User: The target is UPF0352 protein Spea_1764, from bacteria.

Target sequence: MAIQSKYSNAQVESIIAELLAVLEKHQSPTDLSLMALGNCVTHLLQKKVPAEAREVVAEQFAKALSRSVKS

Starting antibody Fv, numbered sequentially along each chain: VH: QVQLVQSGAEVKKPGASVKVSCKGSGYKLNVLFLHWVRQAPGQRLEWIGEIELMFEMVKYNQKFKGRVTLTVDISASTAYMELSSLRSEDTAVYYCARLPLARSVDKEDIWGQGTLVTVSS VL: DVVMTQSPLSLPVTPGEPASISCRSSQSVVDSKGYTYLNWYLQKPGQSPQLLIYGVSNRASGVPDRFSGSGSGTDFTLKISRVEAEDVGVYYCMQNLQSPYTFGQGTKVEIK

Co-folded model of the target and the binder:
């Protein structure tokens, strides 16, 4: 099951590279980095997703993350 | 290390479909984008499309116009490319690959061994 | 689509001599932040392609320093300072800024 992407790979990879560069600039250990990134996701969901859909979107994000890091 | 191992050669008739698998070994399919590229005999490399593995977002070369479907089974560490309505000009070696960008965080170059698909009547 | 044009298409060389391959894109492969999305690949006989150079001039892991890339905008060059027998194969430039990603015609390097 596949969803058409509307974003270029260059755009996605640039954003990822810049986010990680900020963490590196602060010499952020992993736990601090995860705390910061988690709060960014929470902020976006609270500001951009209607309240009634937030829990469903958060669960979908968590499942995608868990699936991606599974070995 | 990480390897991409593809399914074996296929012989198909025009109008049929083929589904090529690409299994990650070592530390699985932990790349952000997995690409499919083909090469017809004596011809240049041709990009088919890509799948983003976290959210399963796809992008296709419009040359294939709805004939290609990319999927992934993360639990099996296996990606798939299905090409339908085969024509003789689809005879090619099909590769799965990581194709790093100038700004990619992970710069690993990984290619499957290729899968020969032959379309003949 | 961005058309990638290579020159020459066939390049016979004597071992120890330099080689130079040109690649031209039909439109800019530079993003709004100034990064250039141009890779070079080598396909040795009977093998899958392998990355030599990414982002114009950065050598991929394990690639000898006799390989170098240069260029800007739409004009790019791959140089091999001293060709070795193991360098035979077909060299492709590729742009990966705009979908669909596109490859050049290939330059066949062979020992004469």
């Amino acid at each position: 099951m596949a969803i058409q992407s509307k974003y270029s790979n260059a755009q996605v990879e640039s954003i990822i590279a810049e986010l990680l560069a900020v963490l590196e600039k602060h010499q952020s250990p992993t736990d601090l980095s995860l705390m910061a990134l988690g709060n960014c996701v929470t902020h976006l969901l609270q500001k951009k997703v209607p309240a009634e859909a937030r829990e469903v979107v958060a669960e979908q994000f968590a499942k995608a993350l868990s699936r991606s890091v599974k070995s | 290390q990480v390897q991409l191992v593809q399914s074996g050669a296929e012989v198909k008739k025009p109008g049929a479909s083929v589904k090529v698998s690409c299994k990650g070994s070592g530390y699985k399919l932990n790349v952000l984008f997995l690409h499919w590229v083909r090469q017809a005999p004596g011809q240049r490399l041709e990009w088919i499309g890509e799948i983003e593995l976290m959210f399963e977002m796809v992008k296709y070369n419009q040359k294939f116009k709805g004939r290609v479907t990319l999927t992934v089974d993360i639990s099996a560490s296996t990606a798939y490319m299905e090409l339908s309505s085969l024509r003789s000009e689809d005879t090619a070696v099909y590769y799965c690959a990581r194709l790093p960008l100038a700004r990619s965080v992970d710069k690993e170059d990984i290619w499957g061994q290729g899968t020969l698909v032959t379309v003949s009547s | 689509d961005v058309v990638m044009t290579q020159s020459p298409l066939s390049l016979p060389v004597t071992p120890g001599e330099p080689a130079s391959i040109s690649c031209r894109s039909s439109q800019s492969v530079v993003d709004s932040k100034g990064y250039t999305y141009l890779n070079w690949y080598l396909q040795k006989p009977g093998q899958s392609p392998q990355l030599l150079i990414y982002g114009v001039s950065n050598r991929a892991s394990g690639v000898p320093d006799r390989f170098s890339g240069s260029g800007s905008g739409t004009d790019f060059t791959l140089k091999i300072s001293r060709v070795e027998a193991e360098d035979v194969g077909v060299y492709y430039c590729m742009q990966n800024l705009q979908s669909p990603y596109t490859f050049g015609q290939g330059t066949k390097v062979e020992i004469k």

All structures and binding effects here are computational predictions, with no experimental measurements behind them.

The first round pairs H:Lys28Pro in the heavy chain's CDR-H1 with L:Tyr101His in the light chain's CDR-L3. What happens?

Model: The pair ranks worse than the starting design, which remains the baseline. Neither design can be placed reliably on the target, so contacts offer no explanation.

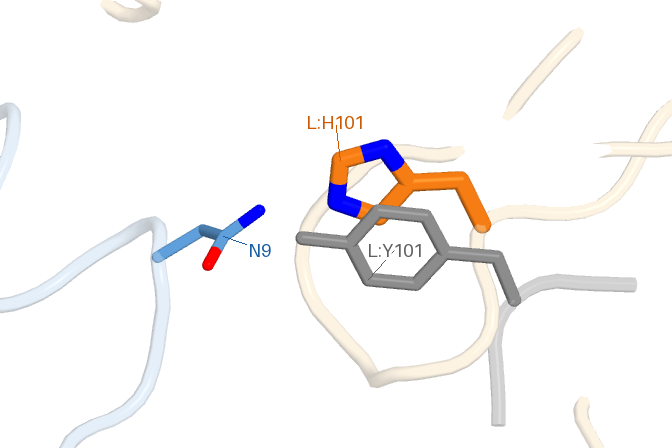
L:Tyr101His near target Asn9, with the old side chain gray, the new one orange and the target's residues blue. In every panel, a dashed line is a polar contact in that particular model; some don't hold up in repeat predictions, and the text doesn't count them.

User: What about H:Val31Lys in CDR-H1?

Model: It is predicted to strengthen binding and becomes the baseline. With valine the binding geometry is uncertain, while with the longer, charged lysine a credible complex emerges. The lysine itself has no consistent contact with the target, so its effect may be indirect.

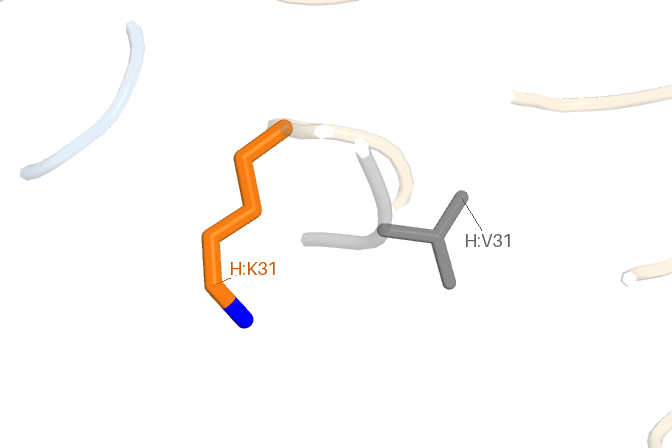
H:Val31Lys, with the old binder overlaid on the new pose and no target residue close enough to draw.

User: How does L:Lys33Ser in CDR-L1 fare?

Model: Predicted affinity is far lower, so the lysine stays. It forms a salt bridge with target Glu18, which the short, neutral serine cannot replace, and the variant has no dependable pose. This suggests that positive charge facing that glutamate matters.

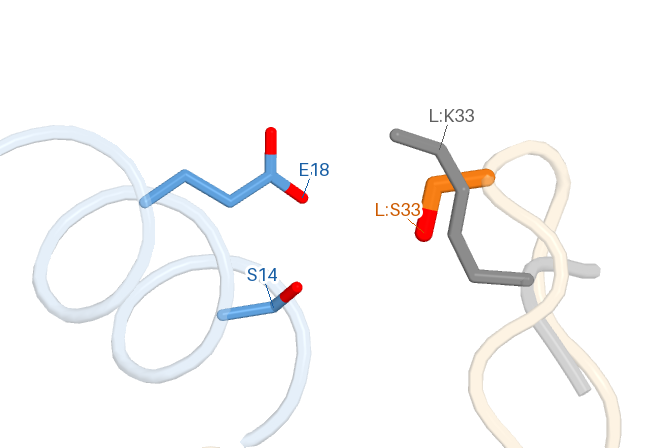
L:Lys33Ser beside target Ser14 and Glu18.

User: And H:Asn30Leu in CDR-H1 together with H:Arg103Ser in CDR-H3?

Model: The calculation strongly disfavors them, and both are dropped. H:Asn30 hydrogen-bonds to target Ser68, while H:Arg103 hydrogen-bonds to target Ser14 and forms a salt bridge with target Glu18. The variant cannot be positioned with confidence. Leucine has no polar side chain and serine has no charge, so either could be responsible.

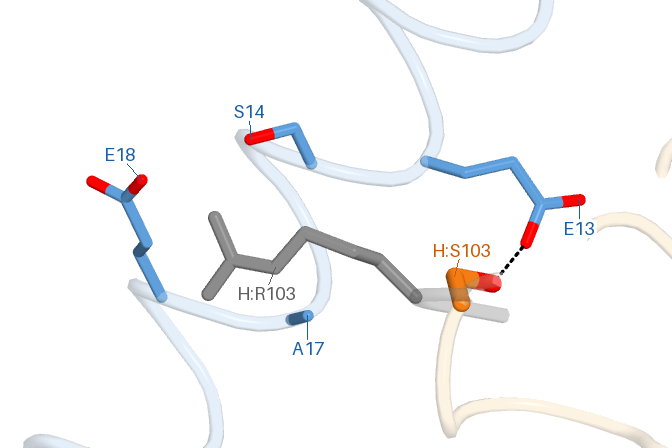
H:Arg103Ser with target Glu13, Ser14, Ala17 and Glu18.

User: The next round combines H:Phe33Val in CDR-H1 with H:Ser104Gly in CDR-H3. What is the result?

Model: It ranks far worse, leaving the baseline as it is. The phenylalanine rests against target Asn9, Val12 and Glu13, and the serine hydrogen-bonds to that same glutamate. With both ring and hydroxyl removed, no reliable complex is predicted, though the two effects cannot be separated.

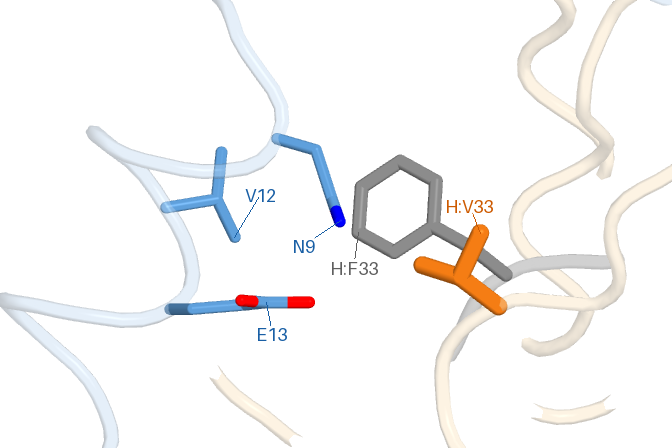
H:Phe33Val against target Asn9, Val12 and Glu13.

User: What of H:Lys59Arg in CDR-H2 with H:Ser104Tyr?

Model: Together they are predicted to weaken binding greatly, and neither is kept. In the baseline, H:Lys59 hydrogen-bonds to the backbone of target Ser5 and H:Ser104 to target Glu13, whereas the variant's placement is uncertain. Arginine preserves the charge, so crowding by the bulky tyrosine is a plausible cause, but this round does not isolate it.

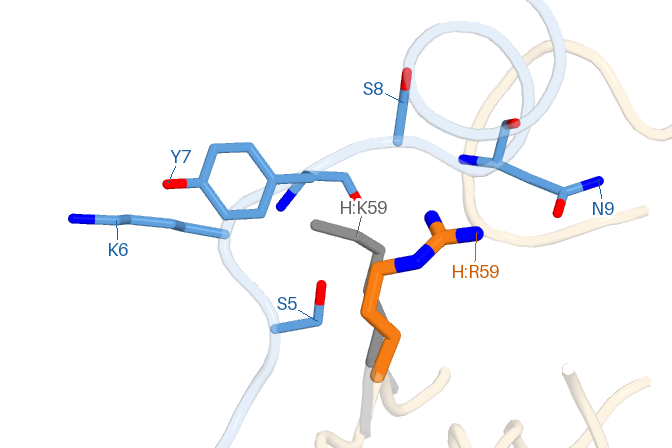
H:Lys59Arg alongside target Ser5 through Asn9.

User: What does H:Arg103Gly do alone?

Model: It is predicted to impair binding severely and is discarded. Glycine has no side chain to reach target Ser14 or Glu18, and no convincing pose remains. The arginine therefore seems important in itself, although glycine may also loosen the loop.

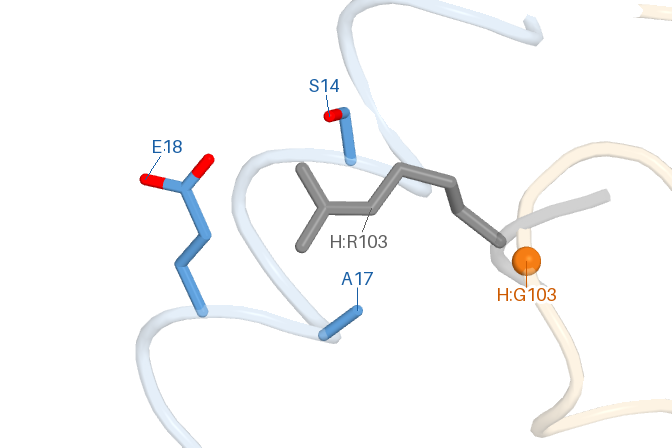
H:Arg103Gly overlaid on the earlier design's pose, with target Ser14, Ala17 and Glu18.

User: How about H:Met57Ala in CDR-H2 with L:Asn96Gly in CDR-L3?

Model: The calculation favors this pair, and both join the baseline. The methionine lies against target Ile3 and Ser5, which alanine only grazes. The asparagine's faint contact with target Ala10 disappears with glycine. Elsewhere, L:Tyr101 settles against target Asn9, and H:Leu101 loses its packing against target Glu13. Smaller side chains may let the loops sit more comfortably, but neither change can take the credit alone.

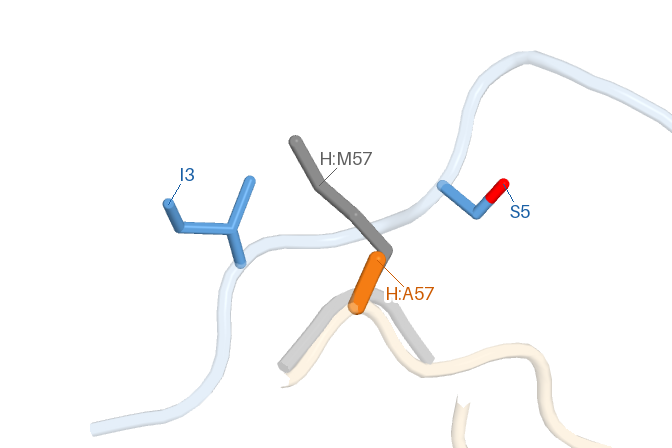
H:Met57Ala next to target Ile3 and Ser5.

User: What follows from L:Tyr101Leu?

Model: Predicted affinity is higher, and the change is carried forward. Leucine gives up the tyrosine's contact with target Asn9 and makes no lasting one of its own. Meanwhile, target Glu13 gains packing from H:Leu32, a salt bridge from H:Arg98 and a hydrogen bond from the backbone of H:Val105. Removing the ring may allow a small shift in the heavy chain's fit.

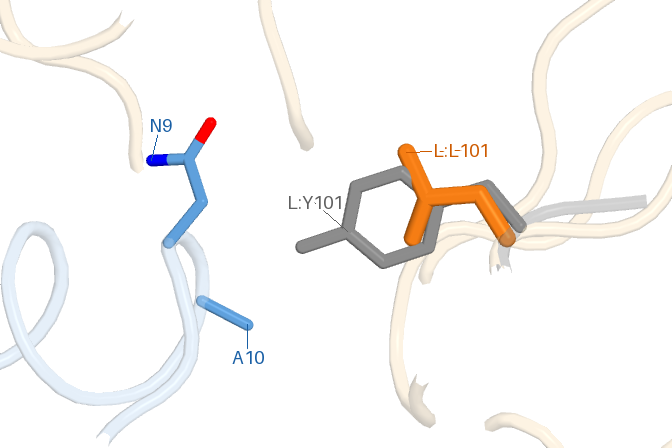
L:Tyr101Leu near target Asn9 and Ala10.

User: And H:Asn30Arg with H:Val105Tyr, the latter in CDR-H3?

Model: This variant ranks worse and is set aside. Arginine keeps some of the asparagine's contacts with target Ser68 but trades a hydrogen bond to its backbone for one to the backbone of target Lys70. The valine nestles against target Ile16, Ala17 and Leu20, whereas tyrosine retains only Leu20 and loses the backbone hydrogen bond to target Glu13. H:Met54 also loses its hydrogen bond to target Arg67. The larger residues may fit less well at either site.

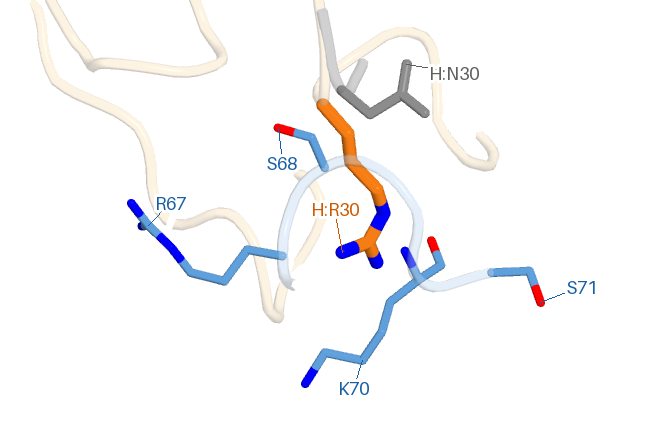
H:Asn30Arg with target Arg67, Ser68, Lys70 and Ser71.

User: What happens with H:Phe33Lys?

Model: The calculation heavily disfavors it, so phenylalanine stays. In the current baseline the ring covers target Ser8, Asn9, Val12 and Glu13, and with lysine the complex is no longer well defined. A positive charge near the glutamate apparently cannot substitute for a broad, flat packing surface.

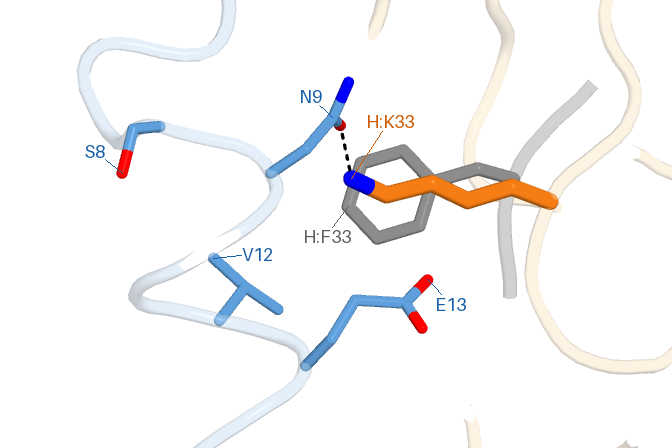
H:Phe33Lys facing target Ser8, Asn9, Val12 and Glu13.

User: How does H:Arg103Asn compare with the baseline?

Model: It is predicted to weaken binding and is not adopted. Asparagine preserves the hydrogen bond and packing with target Ser14 but loses the salt bridge to target Glu18. The bridge from H:Arg98 to target Glu13 also goes. The penalty is milder than with glycine, suggesting that both hydrogen bonding and charge contribute.

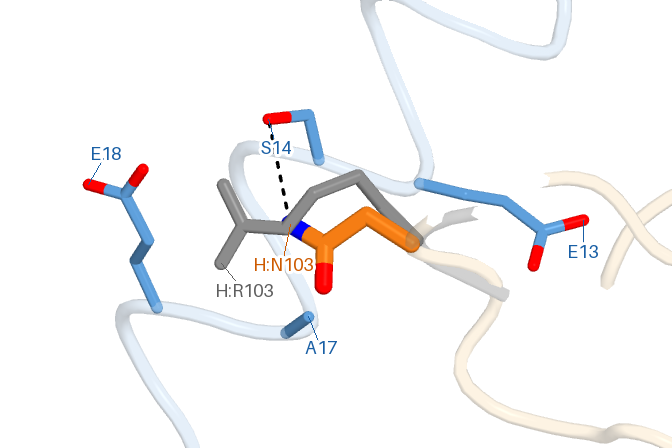
H:Arg103Asn beside target Glu13, Ser14, Ala17 and Glu18.

User: What about H:Ala57Leu with H:Val105Pro?

Model: Predicted affinity is about the same, and the baseline stands. Leucine restores fuller contact with target Ile3 and Ser5. Proline touches target Glu13 and Ile16 but gives up the valine's contacts with target Ala17 and Leu20. The backbone hydrogen bond to target Glu13 is lost too, consistent with proline's lack of an amide hydrogen. Gains and losses may cancel.

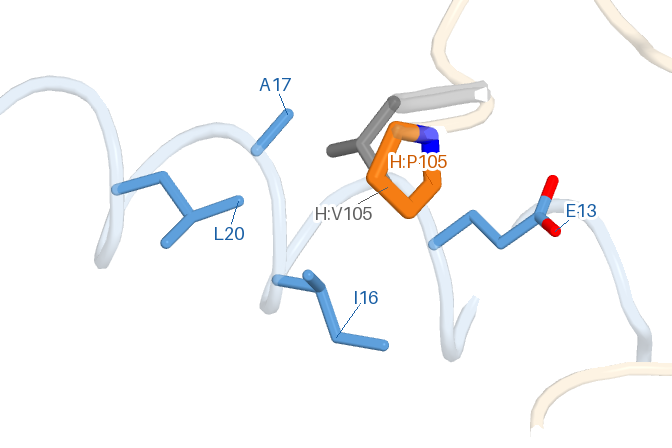
H:Val105Pro with target Glu13, Ile16, Ala17 and Leu20.

User: And L:Val56Ala in CDR-L2?

Model: It ranks about level, so valine is retained. Neither residue consistently touches the target. The contacts of H:Leu32, H:Arg98 and H:Val105 with target Glu13 vanish at no evident cost, which cautions against treating them as the explanation for the L:Tyr101Leu result.

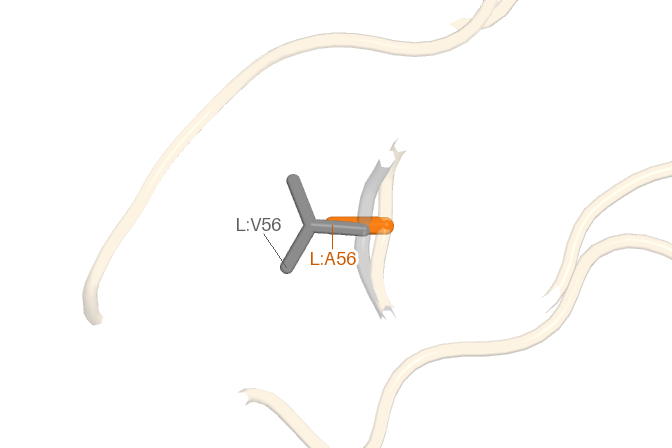
L:Val56Ala, with no target residue near enough to draw.

User: What does reverting with H:Lys31Val do?

Model: Predicted affinity is lower, and lysine stays. Valine brushes target Ser68, whereas lysine has no regular partner. The same contacts with target Glu13 disappear as in the previous round, where the ranking holds, so the interface does not readily explain the preference for lysine.

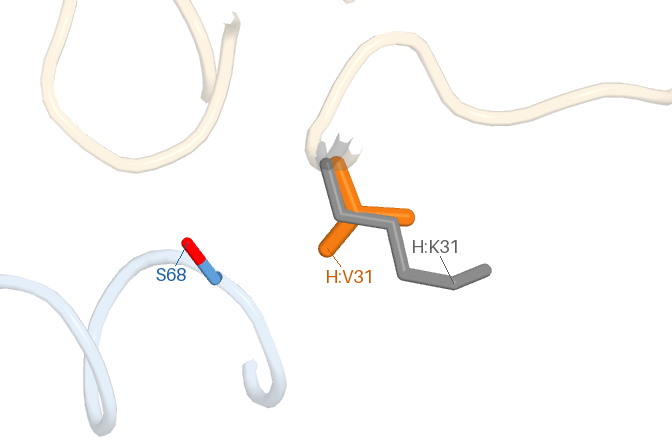
H:Lys31Val near target Ser68.

User: How does H:Phe33Ser turn out?

Model: It is predicted to impair binding sharply and is rejected. Serine only skims target Asn9 and Glu13, losing the ring's contacts with target Ser8 and Val12. H:Glu50 also loses its hydrogen bond to the backbone of target Asn9. Serine is probably too small to fill this space.

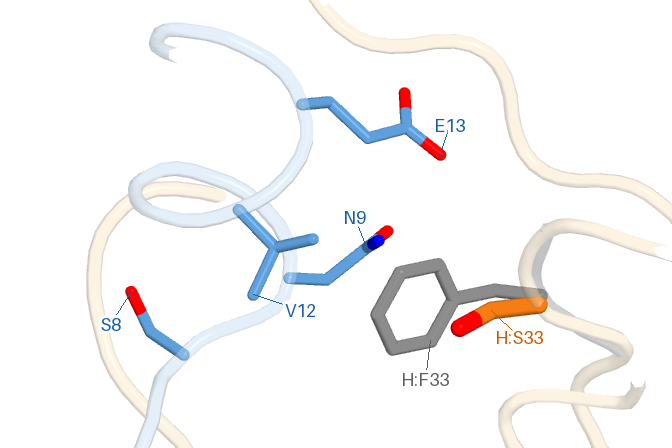
H:Phe33Ser opposite target Ser8, Asn9, Val12 and Glu13.

User: What about H:Lys28His with H:Phe33Leu?

Model: The pair ranks far worse, and the baseline is unchanged. The lysine lies against target Ser71 and the phenylalanine against the patch around target Val12, but the variant yields no trustworthy pose. Leucine may be a poor stand-in for the ring despite being hydrophobic, although the histidine could share the blame.

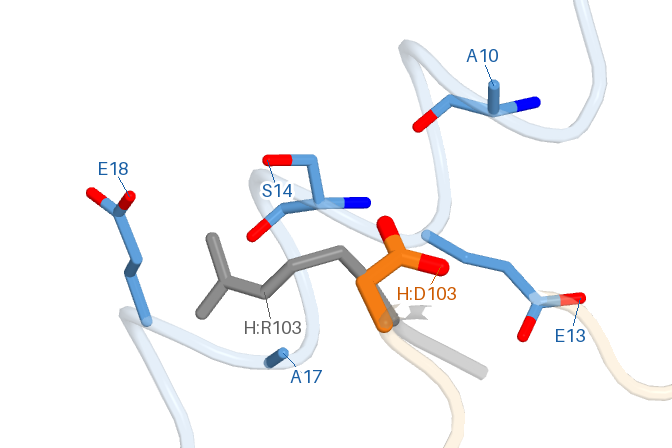
H:Phe33Leu and H:Lys28His with target Ser8, Asn9, Val12, Glu13 and Ser71.

User: And H:Arg103Asp?

Model: It is strongly disfavored by the calculation, so arginine stays. The arginine's hydrogen bond to target Ser14 and salt bridge to target Glu18 give way to an uncertain pose. Aspartate is short and negative, and probably repels the glutamate.

The last two rounds belong in the opposite order, with H:Arg103Asp first, and both are compared with the same baseline.

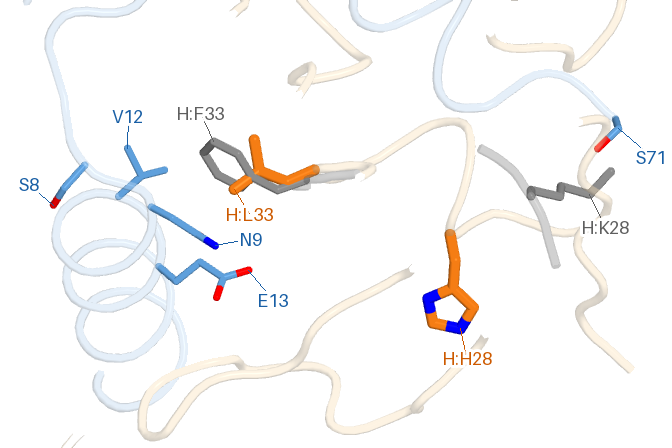
H:Phe33Leu and H:Lys28His with target Ser8, Asn9, Val12, Glu13 and Ser71 appear here, while the preceding close-up actually shows H:Arg103Asp overlaid on the earlier pose near target Ser14 and Glu18.

User: Which design is best overall?

Model: The one carrying H:Val31Lys, H:Met57Ala, L:Asn96Gly and L:Tyr101Leu. It ranks far better than the start, and its interface is predicted with moderate confidence.

Its sequence: VH: QVQLVQSGAEVKKPGASVKVSCKGSGYKLNKLFLHWVRQAPGQRLEWIGEIELMFEAVKYNQKFKGRVTLTVDISASTAYMELSSLRSEDTAVYYCARLPLARSVDKEDIWGQGTLVTVSS VL: DVVMTQSPLSLPVTPGEPASISCRSSQSVVDSKGYTYLNWYLQKPGQSPQLLIYGVSNRASGVPDRFSGSGSGTDFTLKISRVEAEDVGVYYCMQGLQSPLTFGQGTKVEIK

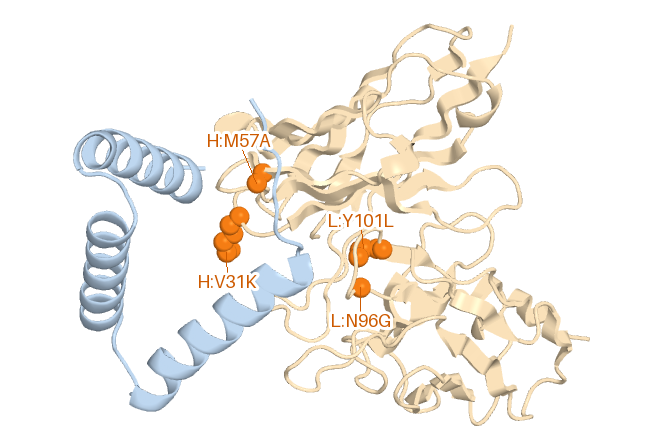
The whole final complex, with the target pale blue, the binder pale orange and side chains that differ from the start as orange spheres.

User: What does this target want from a binder?

Model: The predictions favor a phenylalanine ring at H:33 against target Asn9, Val12 and Glu13, and long, positive side chains at H:103 and L:33 facing target Glu18. Less firmly, since the evidence comes from paired changes, they favor compact hydrogen-bonding residues at H:30 and H:104 and a modest hydrophobic one at H:105 near target Ile16. In the modelled complex, H:Met54 and H:Phe55 add hydrophobic packing around target Ala64, while H:Glu56 and H:Val58 pair with the target's N-terminal backbone, though no round tests these.

Away from direct contact, the predictions prefer H:Lys31, L:Leu101 and the small pair H:Ala57 and L:Gly96. They argue against replacing the H:Phe33 ring, removing or reversing the positive charges near target Glu18 and, more tentatively, putting bulky aromatics at H:104 or H:105.